# Changing a minibinder against a phosphoribosyltransferase domain-containing protein

The target was a phosphoribosyltransferase domain-containing protein, or possibly one domain of it. Its binding site lay along the helix nearest the C-terminus and took in the end of another helix, the loop after it and a nearby strand.

Target sequence: MNSRFHNRTEAGQQLAEKLKSYKNQENGVVLALPRGGVPVAYEVAKKLNLPLDICLVRKLGVPNHRELAMGAIALGGVRILNTDVINWSNISPQMIEEVTRTEQQELHRREQVYRGDQPFPKIYNQTVILVDDGIATGSTIKAAIAIMKKQQAKKIIIAVPVAPPSVCQELRQEVDELVCLTMPEHMNSISLWYDDFSQTTDQEVCSLLFLAHEYSMTH

The starting design was a three-helix minibinder of 69 residues: SMERLLFYVKQLLKMAMADPDMSDEGKAKYRELPNTFLRKMERAGNPDSPQYQADRAKAVRMVEEIAAQ

Predicted complex (target, then binder):
């Protein structure tokens, strides 16, 4: 049986060790999937001496089939639709717009809390390390990958402490590199792989972003 | 940058004041964050530099806005 991580901080420290080749990466950035990815990504960004920001992307889920994504949205009016999923699920244009509006509201809330009027992170021609605390189905991380590709990232790396082997295999085909510390065959939920998986708060996110930005200003 | 750090100071103070479980001592600690930031800025800056003077004036205004709630 694979060992469990004590908490997200320990997982992030171990993940950072596997990413040491990216230390001081020119045009590199660490993007965390909020909220739980932020404590993990903070440890990665600190070890690698890279800037940290959040990935403000929302999947557009298929109603009643949350594991399926019909698209993704990001700030700046960016939307990607998966026409195959929309057609197979017979999703009406009205339903697409309703789901989009709902997700845009949450995206806007997160922007106001975590970024305000600060500029978007630069993605064009960057080496992007996308970090989360784990991947279950992969629908949210796939939405983020699609947005990074649309914004023309130079290189996309996925880094997570835990994900199922089948999801890892699939994601490796979509990005330049995937780093995963533990790949349990029967993962169940991400929480089973952490001793402490308490919910990451907005306050914790802002504290870690503050510390990461303060650290980069002194180094 | 300065603006990003002060944005996070503002958000952290706002969340602390809204937290019903935070002690008065905890809230007072967060009320000091903007002034702690200004003191760090003053230690690092050249008071004779026009660029520093402009940056500090802007930071003082932002701190005052945060304090006014």
């Amino acid at each position: 049986m694979n060992s469990r991580f004590h908490n997200r901080t320990e997982a992030g420290q171990q993940l950072a060790e596997k990413l040491k080749s990216y230390k001081n990466q020119e045009n590199g950035v660490v993007l965390a999937l909020p909220r739980g990815g932020v404590p993990v990504a903070y440890e990665v960004a600190k070890k690698l001496n890279l800037p940290l920001d959040i990935c403000l992307v929302r999947k557009l889920g298929v109603p009643n089939h949350r594991e399926l994504a019909m698209g993704a949205i990001a700030l700046g009016g960016v939307r990607i639709l998966n026409t195959d999923v929309i057609n197979w699920s017979n999703i009406s244009p009205q339903m697409i717009e309703e789901v989009t509006r709902t997700e845009q509201q949450e995206l806007h809330r997160r922007e106001q809390v975590y970024r305000g009027d600060q500029p978007f992170p630069k993605i064009y021609n960057q080496t992007v390390i996308l970090v989360d605390d784990g991947i279950a189905t992969g629908s949210t991380i796939k939405a983020a990958i699609a947005i990074m590709k649309k914004q023309q990232a130079k290189k996309i790396i996925i880094a997570v402490p835990v994900a199922p082997p089948s999801v890892c295999q699939e994601l490796r085909q979509e990005v330049d590199e995937l780093v995963c510390l533990t790949m349990p065959e029967h993962m169940n939920s991400i929480s089973l792989w952490y001793d402490d998986f308490s919910q990451t708060t907005d306050q914790e996110v802002c504290s870690l972003l503050f510390l990461a930005h303060e650290y980069s200003m002194t180094h | 940058s300065m603006e990003r750090l002060l944005f996070y100071v503002k958000q952290l103070l706002k969340m602390a004041m809204a937290d019903p479980d935070m002690s008065d001592e905890g809230k007072a600690k967060y009320r000091e964050l903007p002034n702690t930031f200004l003191r760090k800025m003053e230690r690092a800056g050249n008071p004779d530099s026009p660029q520093y003077q402009a940056d500090r004036a802007k930071a003082v205004r932002m701190v005052e806005e945060i304090a006014a709630q």

All structures and binding effects here were model predictions, so experiments might show something different.

At the start, the binder's first helix lay against target residues D202 to M217 and also reached V113 to Q118 and D53. Each variant was made from the baseline, meaning the best design up to that point.

1. Q11->V: predicted binding deteriorated versus the baseline. Q11, in the binder's first helix, had hydrogen-bonded to the backbone of target V113. Valine rested against target C206 instead. Its side chain cannot form hydrogen bonds, and the new nonpolar contact apparently did not make up the loss, so Q11 stayed.

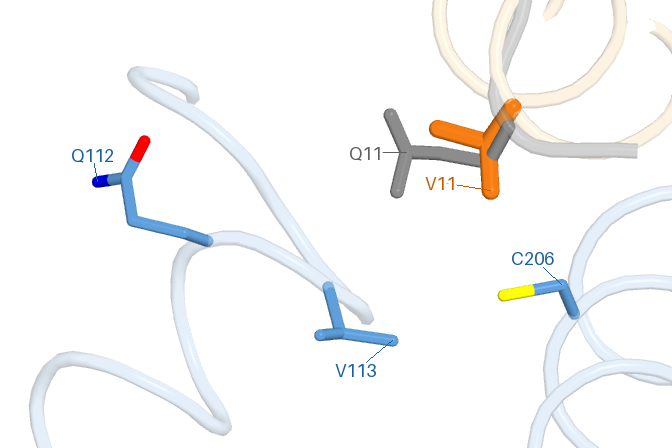
Q11->V, with the old side chain in gray, the new one in orange and target Q112, V113 and C206 in blue. Each close-up shows one of several predicted models, with close polar atoms joined by dashes; the text counts only contacts that most of the models share.

2. As for Y8->M + M15->N, the binder ended up binding far worse in the model. Y8 had hydrogen-bonded to the backbone of target Y114 while lying against C206, L209 and F210. Methionine touched target L209, F210 and H213 but lacked that bond. Further along the first helix, N15 traded packing against target D202 and Q203 for a hydrogen bond to Q203. Binder Q11 and Y30 also lost their hydrogen bonds, though neither change could be blamed alone.

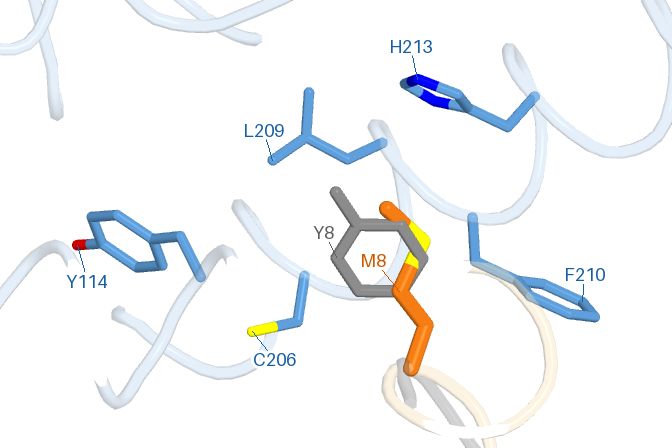
Y8->M beside target Y114, C206, L209, F210 and H213.

3. The A57->K change seemed to do nothing for predicted binding. Neither alanine nor the longer, positively charged lysine made lasting contact with the target from this spot in the third helix, and the baseline kept A57.

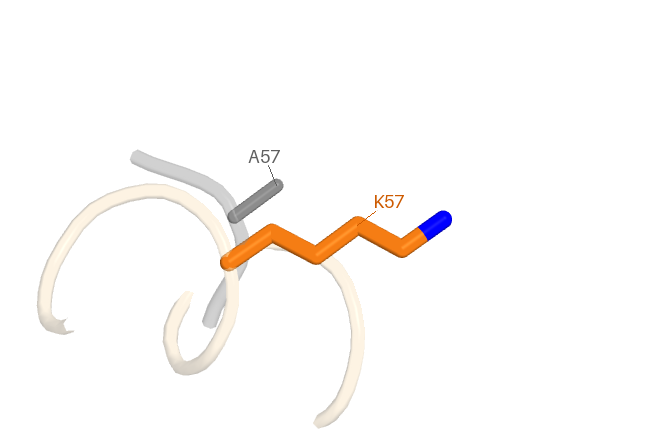
A57->K, with no target residue near enough to draw.

4. A59->V: predicted binding improved over the baseline. Neither side chain at this third-helix position steadily touched the target, but contacts appeared elsewhere: binder M2 met target M217, binder L33 met F210, and binder F37 met E214. The bulkier valine may have adjusted how the helices sat against the site. V59 was carried forward.

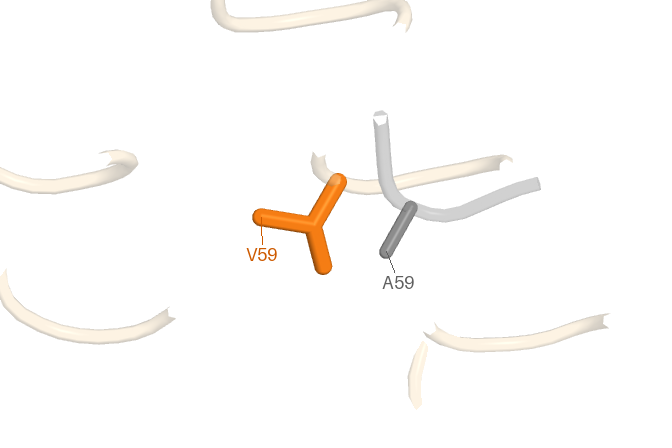
A59->V, with the old binder laid onto the new pose and no target residue in drawing range.

5. As for Y8->W, the binder was predicted to bind about as well as before. Tryptophan kept the hydrogen bond to the backbone of target Y114 and the packing against C206, L209, F210 and H213, although binder R4 slipped off H213. One aromatic hydrogen-bond donor seemed able to stand in for another. The baseline retained Y8.

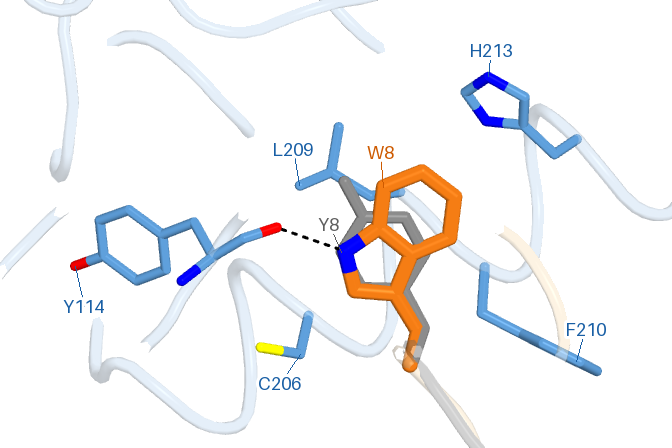
Y8->W among target Y114, C206, L209, F210 and H213.

6. The V9->Q + K40->D pair seemed to hurt predicted binding badly. Glutamine still touched target F210 from the first helix, but put a polar group beside an aromatic ring. In the second helix, K40 had formed a salt bridge with target E214, whereas aspartate, short and negatively charged like E214, held no contact. Either mismatch could have mattered, and both changes were dropped.

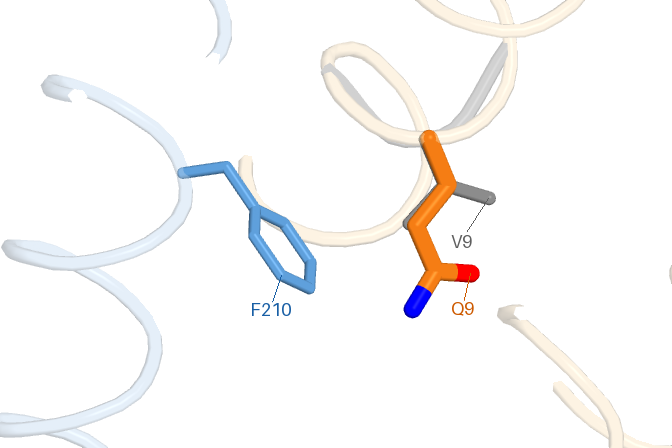
V9->Q next to target F210.

7. K40->Y: computed binding improved over the baseline. Tyrosine replaced the salt bridge to target E214 with a hydrogen bond. Binder R56 now reached E214 too, and binder R4 gained a hydrogen bond to target Q118. Meanwhile, binder F37 shifted from E214 to target F210, which binder L33 left. Position 40 evidently did not need a positive charge, and the benefit may have come from this wider rearrangement. Y40 joined the baseline.

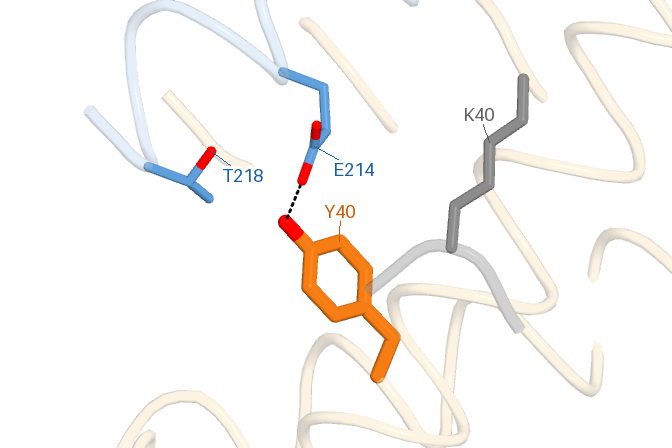
K40->Y near target E214 and T218, with the old binder laid onto the new pose.

8. As for Y8->W + P34->I, the binder ended up with better predicted binding. W8 reproduced tyrosine's bond to the backbone of target Y114 and its packing partners, while position 34 had no stable target contact before or after. The contacts therefore did not explain the gain. Proline lacks the backbone NH that helices use for hydrogen bonding, so replacing it may have steadied the second helix. Both changes were carried forward.

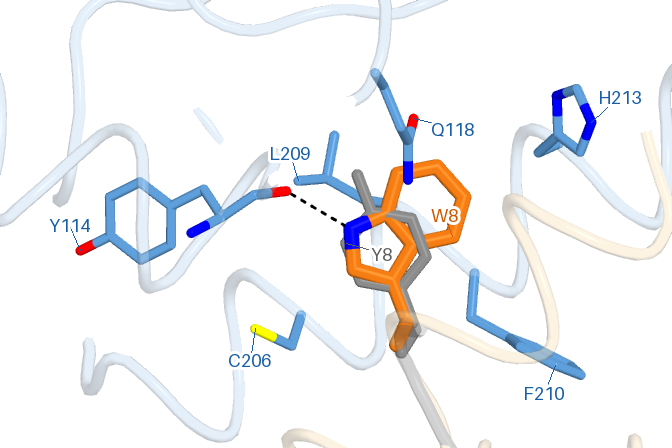
Y8->W with target Y114, Q118, C206, L209, F210 and H213.

9. The Y30->H change seemed to make no real difference in the model. Y30, in the second helix, had hydrogen-bonded to target Q203, which the shorter histidine only grazed. That bond appeared dispensable here, but with nothing gained, Y30 stayed.

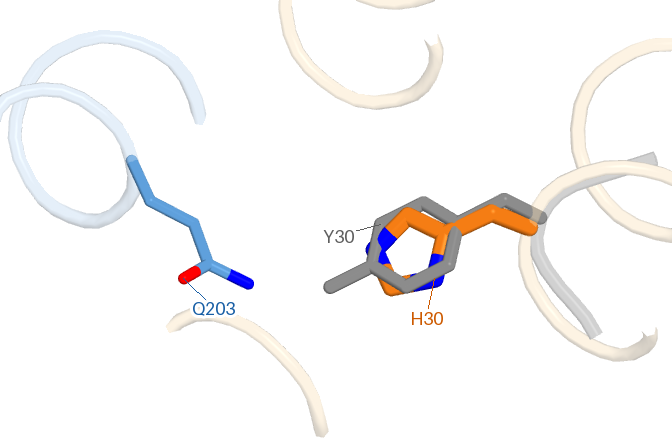
Y30->H beside target Q203.

10. V63->Y: predicted binding deteriorated sharply versus the baseline. Valine had nestled against target S207, F210 and L211 from the third helix, whereas tyrosine found no lasting contact. Binder Y40 lost its hydrogen bond to target E214, and binder M2 and M15 came away from M217 and C206, respectively. The large ring probably did not fit and shifted the binder, at a cost that new contacts from the second helix did not offset.

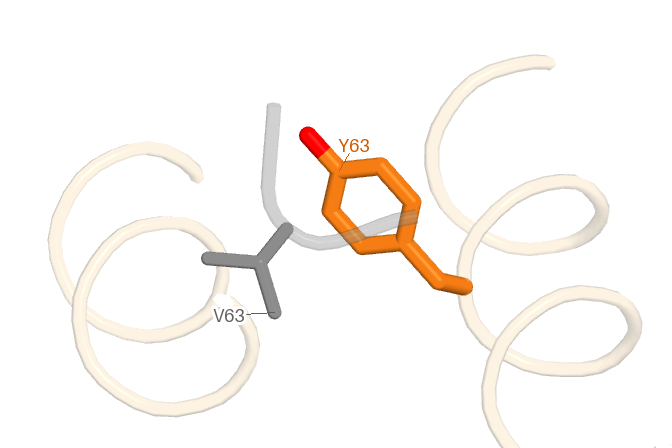
V63->Y, with the old binder laid onto the new pose and no target residue close enough to show.

11. As for F7->Q + R56->T, the binder ended up far worse in predicted binding and could not be placed reliably on the target. In the baseline, F7 of the first helix had covered target V113 through G116. R56 of the third had made a salt bridge to target E214 and a hydrogen bond to T218. Removing both the ring and the long, charged side chain plausibly loosened two separate holds, though their shares were unknown.

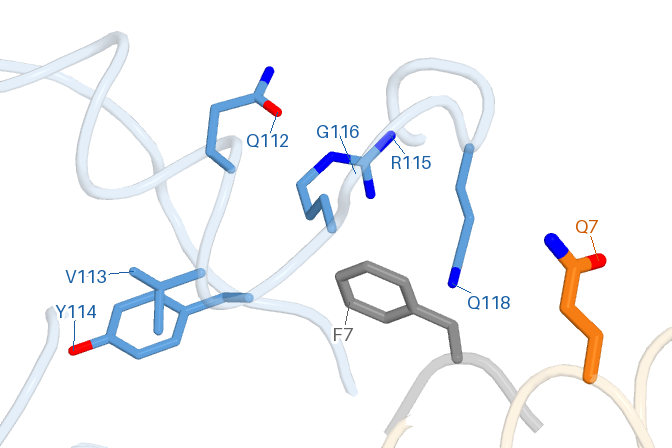
F7->Q with target Q112 through G116 and Q118.

12. The R4->L + Q11->N pair seemed to hurt greatly, and the model again gave no trustworthy placement. R4, early in the first helix, had formed a salt bridge with target D53 and a hydrogen bond with Q118, despite the like charge of target R115 nearby. Leucine's side chain can make neither. Asparagine is one carbon shorter than glutamine and may have fallen short of the target V113 backbone. The two effects could not be separated.

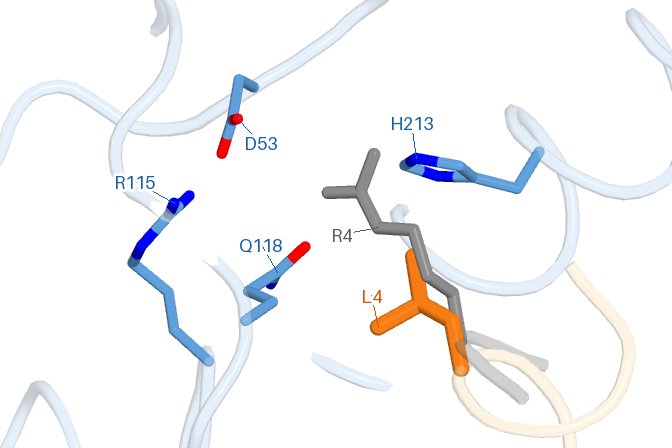
R4->L among target D53, R115, Q118 and H213.

13. A67->N: modelled binding fell far below the baseline. Near the end of the third helix, alanine had only brushed target E204, S207, L208 and L211. Asparagine held no steady contact, and binder M2, M15 and Y40 lost the same interactions as with V63->Y, while Y30 and L33 gained packing. Those light touches may have marked a spot with little room for a larger, polar group.

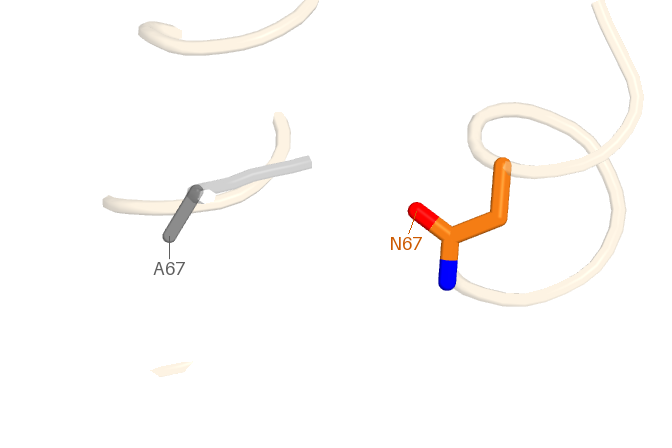
A67->N, with the old binder laid onto the new pose and no target residue near enough to draw.

14. As for D19->N + Y40->K, the binder ended up binding far worse by prediction. Position 19, in a loop, had no regular target contact in either form. Lysine gave up tyrosine's hold on target E214 without recovering its original salt bridge. Hydrogen bonds from binder Y30 to target Q203 and from binder R56 to T218 also vanished. This fit the earlier preference for Y40, although N19 might have contributed.

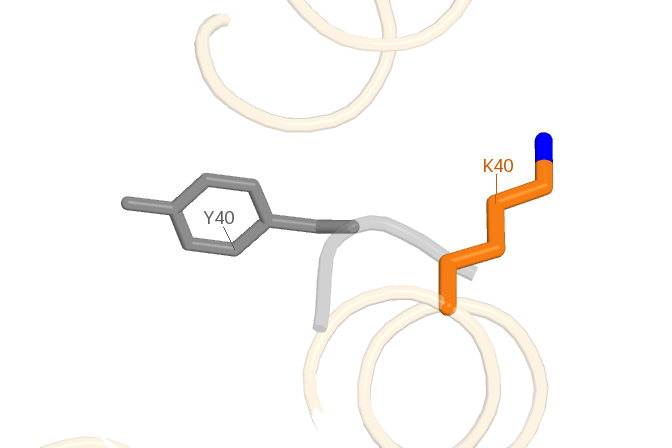
Y40->K, with the old binder laid onto the new pose and no target residue in drawing range.

15. The W8->Y change seemed to leave predicted binding where it was. Tyrosine kept the bond to the backbone of target Y114 and the contacts with C206, L209 and F210, missing only H213. Because this reversal left I34 in place, it pointed to P34->I as the likely source of the gain in variant 8. W8 remained in the baseline.

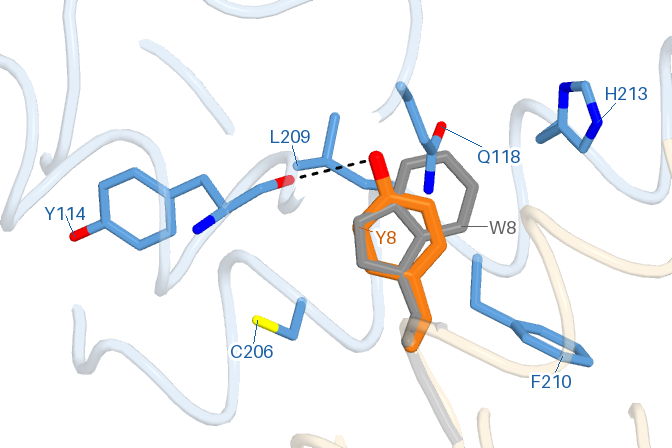
W8->Y with target Y114, Q118, C206, L209, F210 and H213.

16. L5->Y + W8->V: predicted binding deteriorated steeply versus the baseline. In the first helix, Y5 added hydrogen bonds to target H213 and E214 but lost leucine's contact with M217. The small V8 kept only target C206 and F210, with no bond to Y114. Binder R4 also lost its salt bridge to target D53. As in variant 2, removing the aromatic donor at position 8 was a plausible cause, but it was not tested alone.

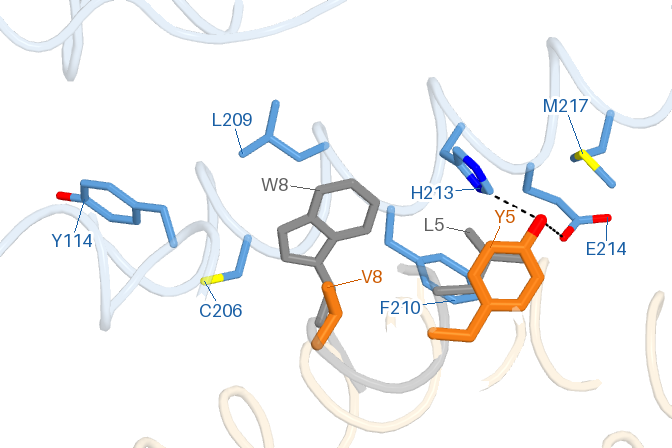
L5->Y + W8->V beside target Y114, C206, L209, F210, H213, E214 and M217.

17. As for S1->Q, the binder was expected to bind about as well as before. S1, at the binder's N-terminus, had made a backbone hydrogen bond to target H213, while glutamine merely skimmed target M217. Chain ends are often mobile, which may be why the bond counted for little. S1 stayed.

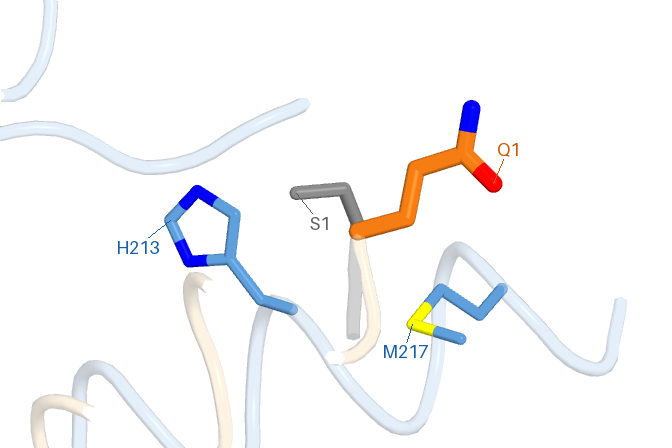
S1->Q near target H213 and M217.

18. The L13->Y change seemed to hurt predicted binding severely. Neither residue held a target contact, yet others in the first helix lost theirs: binder M2 with target M217, F7 with V113, and L12 with Q203. In the second helix, Y30 and L33 gained contacts. The effect was presumably indirect, with the larger ring disturbing the packing between the binder's own helices. L13 was kept.

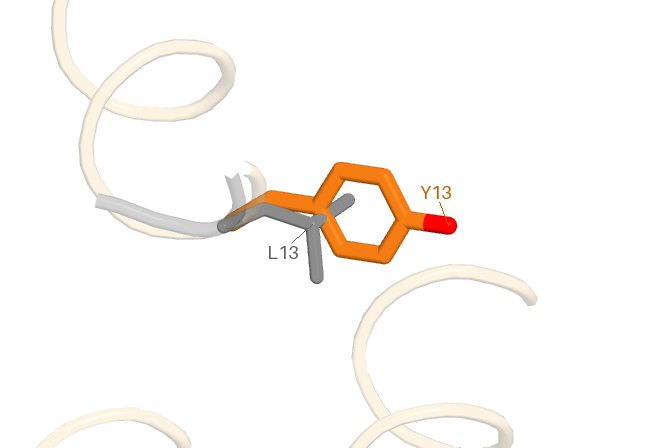
L13->Y, with no target residue close enough to show.

The best design overall was variant 8, which carried Y8->W + P34->I + K40->Y + A59->V. It was predicted to bind far better than the starting design, with a confidently modelled interface.

Final sequence: SMERLLFWVKQLLKMAMADPDMSDEGKAKYRELINTFLRYMERAGNPDSPQYQADRAKVVRMVEEIAAQ

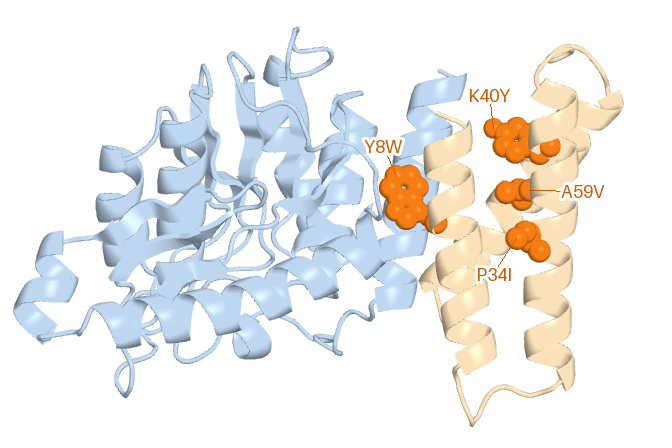
The whole final complex, with the target in pale blue, the binder in pale orange and side chains that differ from the start as orange spheres.

Against this target, the predictions favored nonpolar cover for the helix face around C206, L209, F210 and L211. Binder L5, W8, V9, L12 and M15 supplied it from the first helix, joined by F37, V59 and V63 from the other two. Position 8 did about equally well with tyrosine or tryptophan, both rings that could donate a hydrogen bond to the backbone of target Y114, while binder F7 covered target V113 to G116.

Around that core, the favored design placed polar side chains with enough reach: binder R4 for target D53 and Q118, binder Q11 for the V113 backbone, and binder Y40 and R56 for E214. Of these, only Q11 and Y40 were supported by single changes. Isoleucine in place of proline at 34 and valine at 59 also appeared to help, probably by shaping the binder, whereas positions 1, 30 and 57 tolerated the substitutions tried.

The predictions argued against tyrosine at binder positions 13 and 63, asparagine at 67 and valine at 11. Less directly, the paired changes warned against removing the rings at 7 and 8, giving up the arginines at 4 and 56, or setting a negative charge opposite target E214.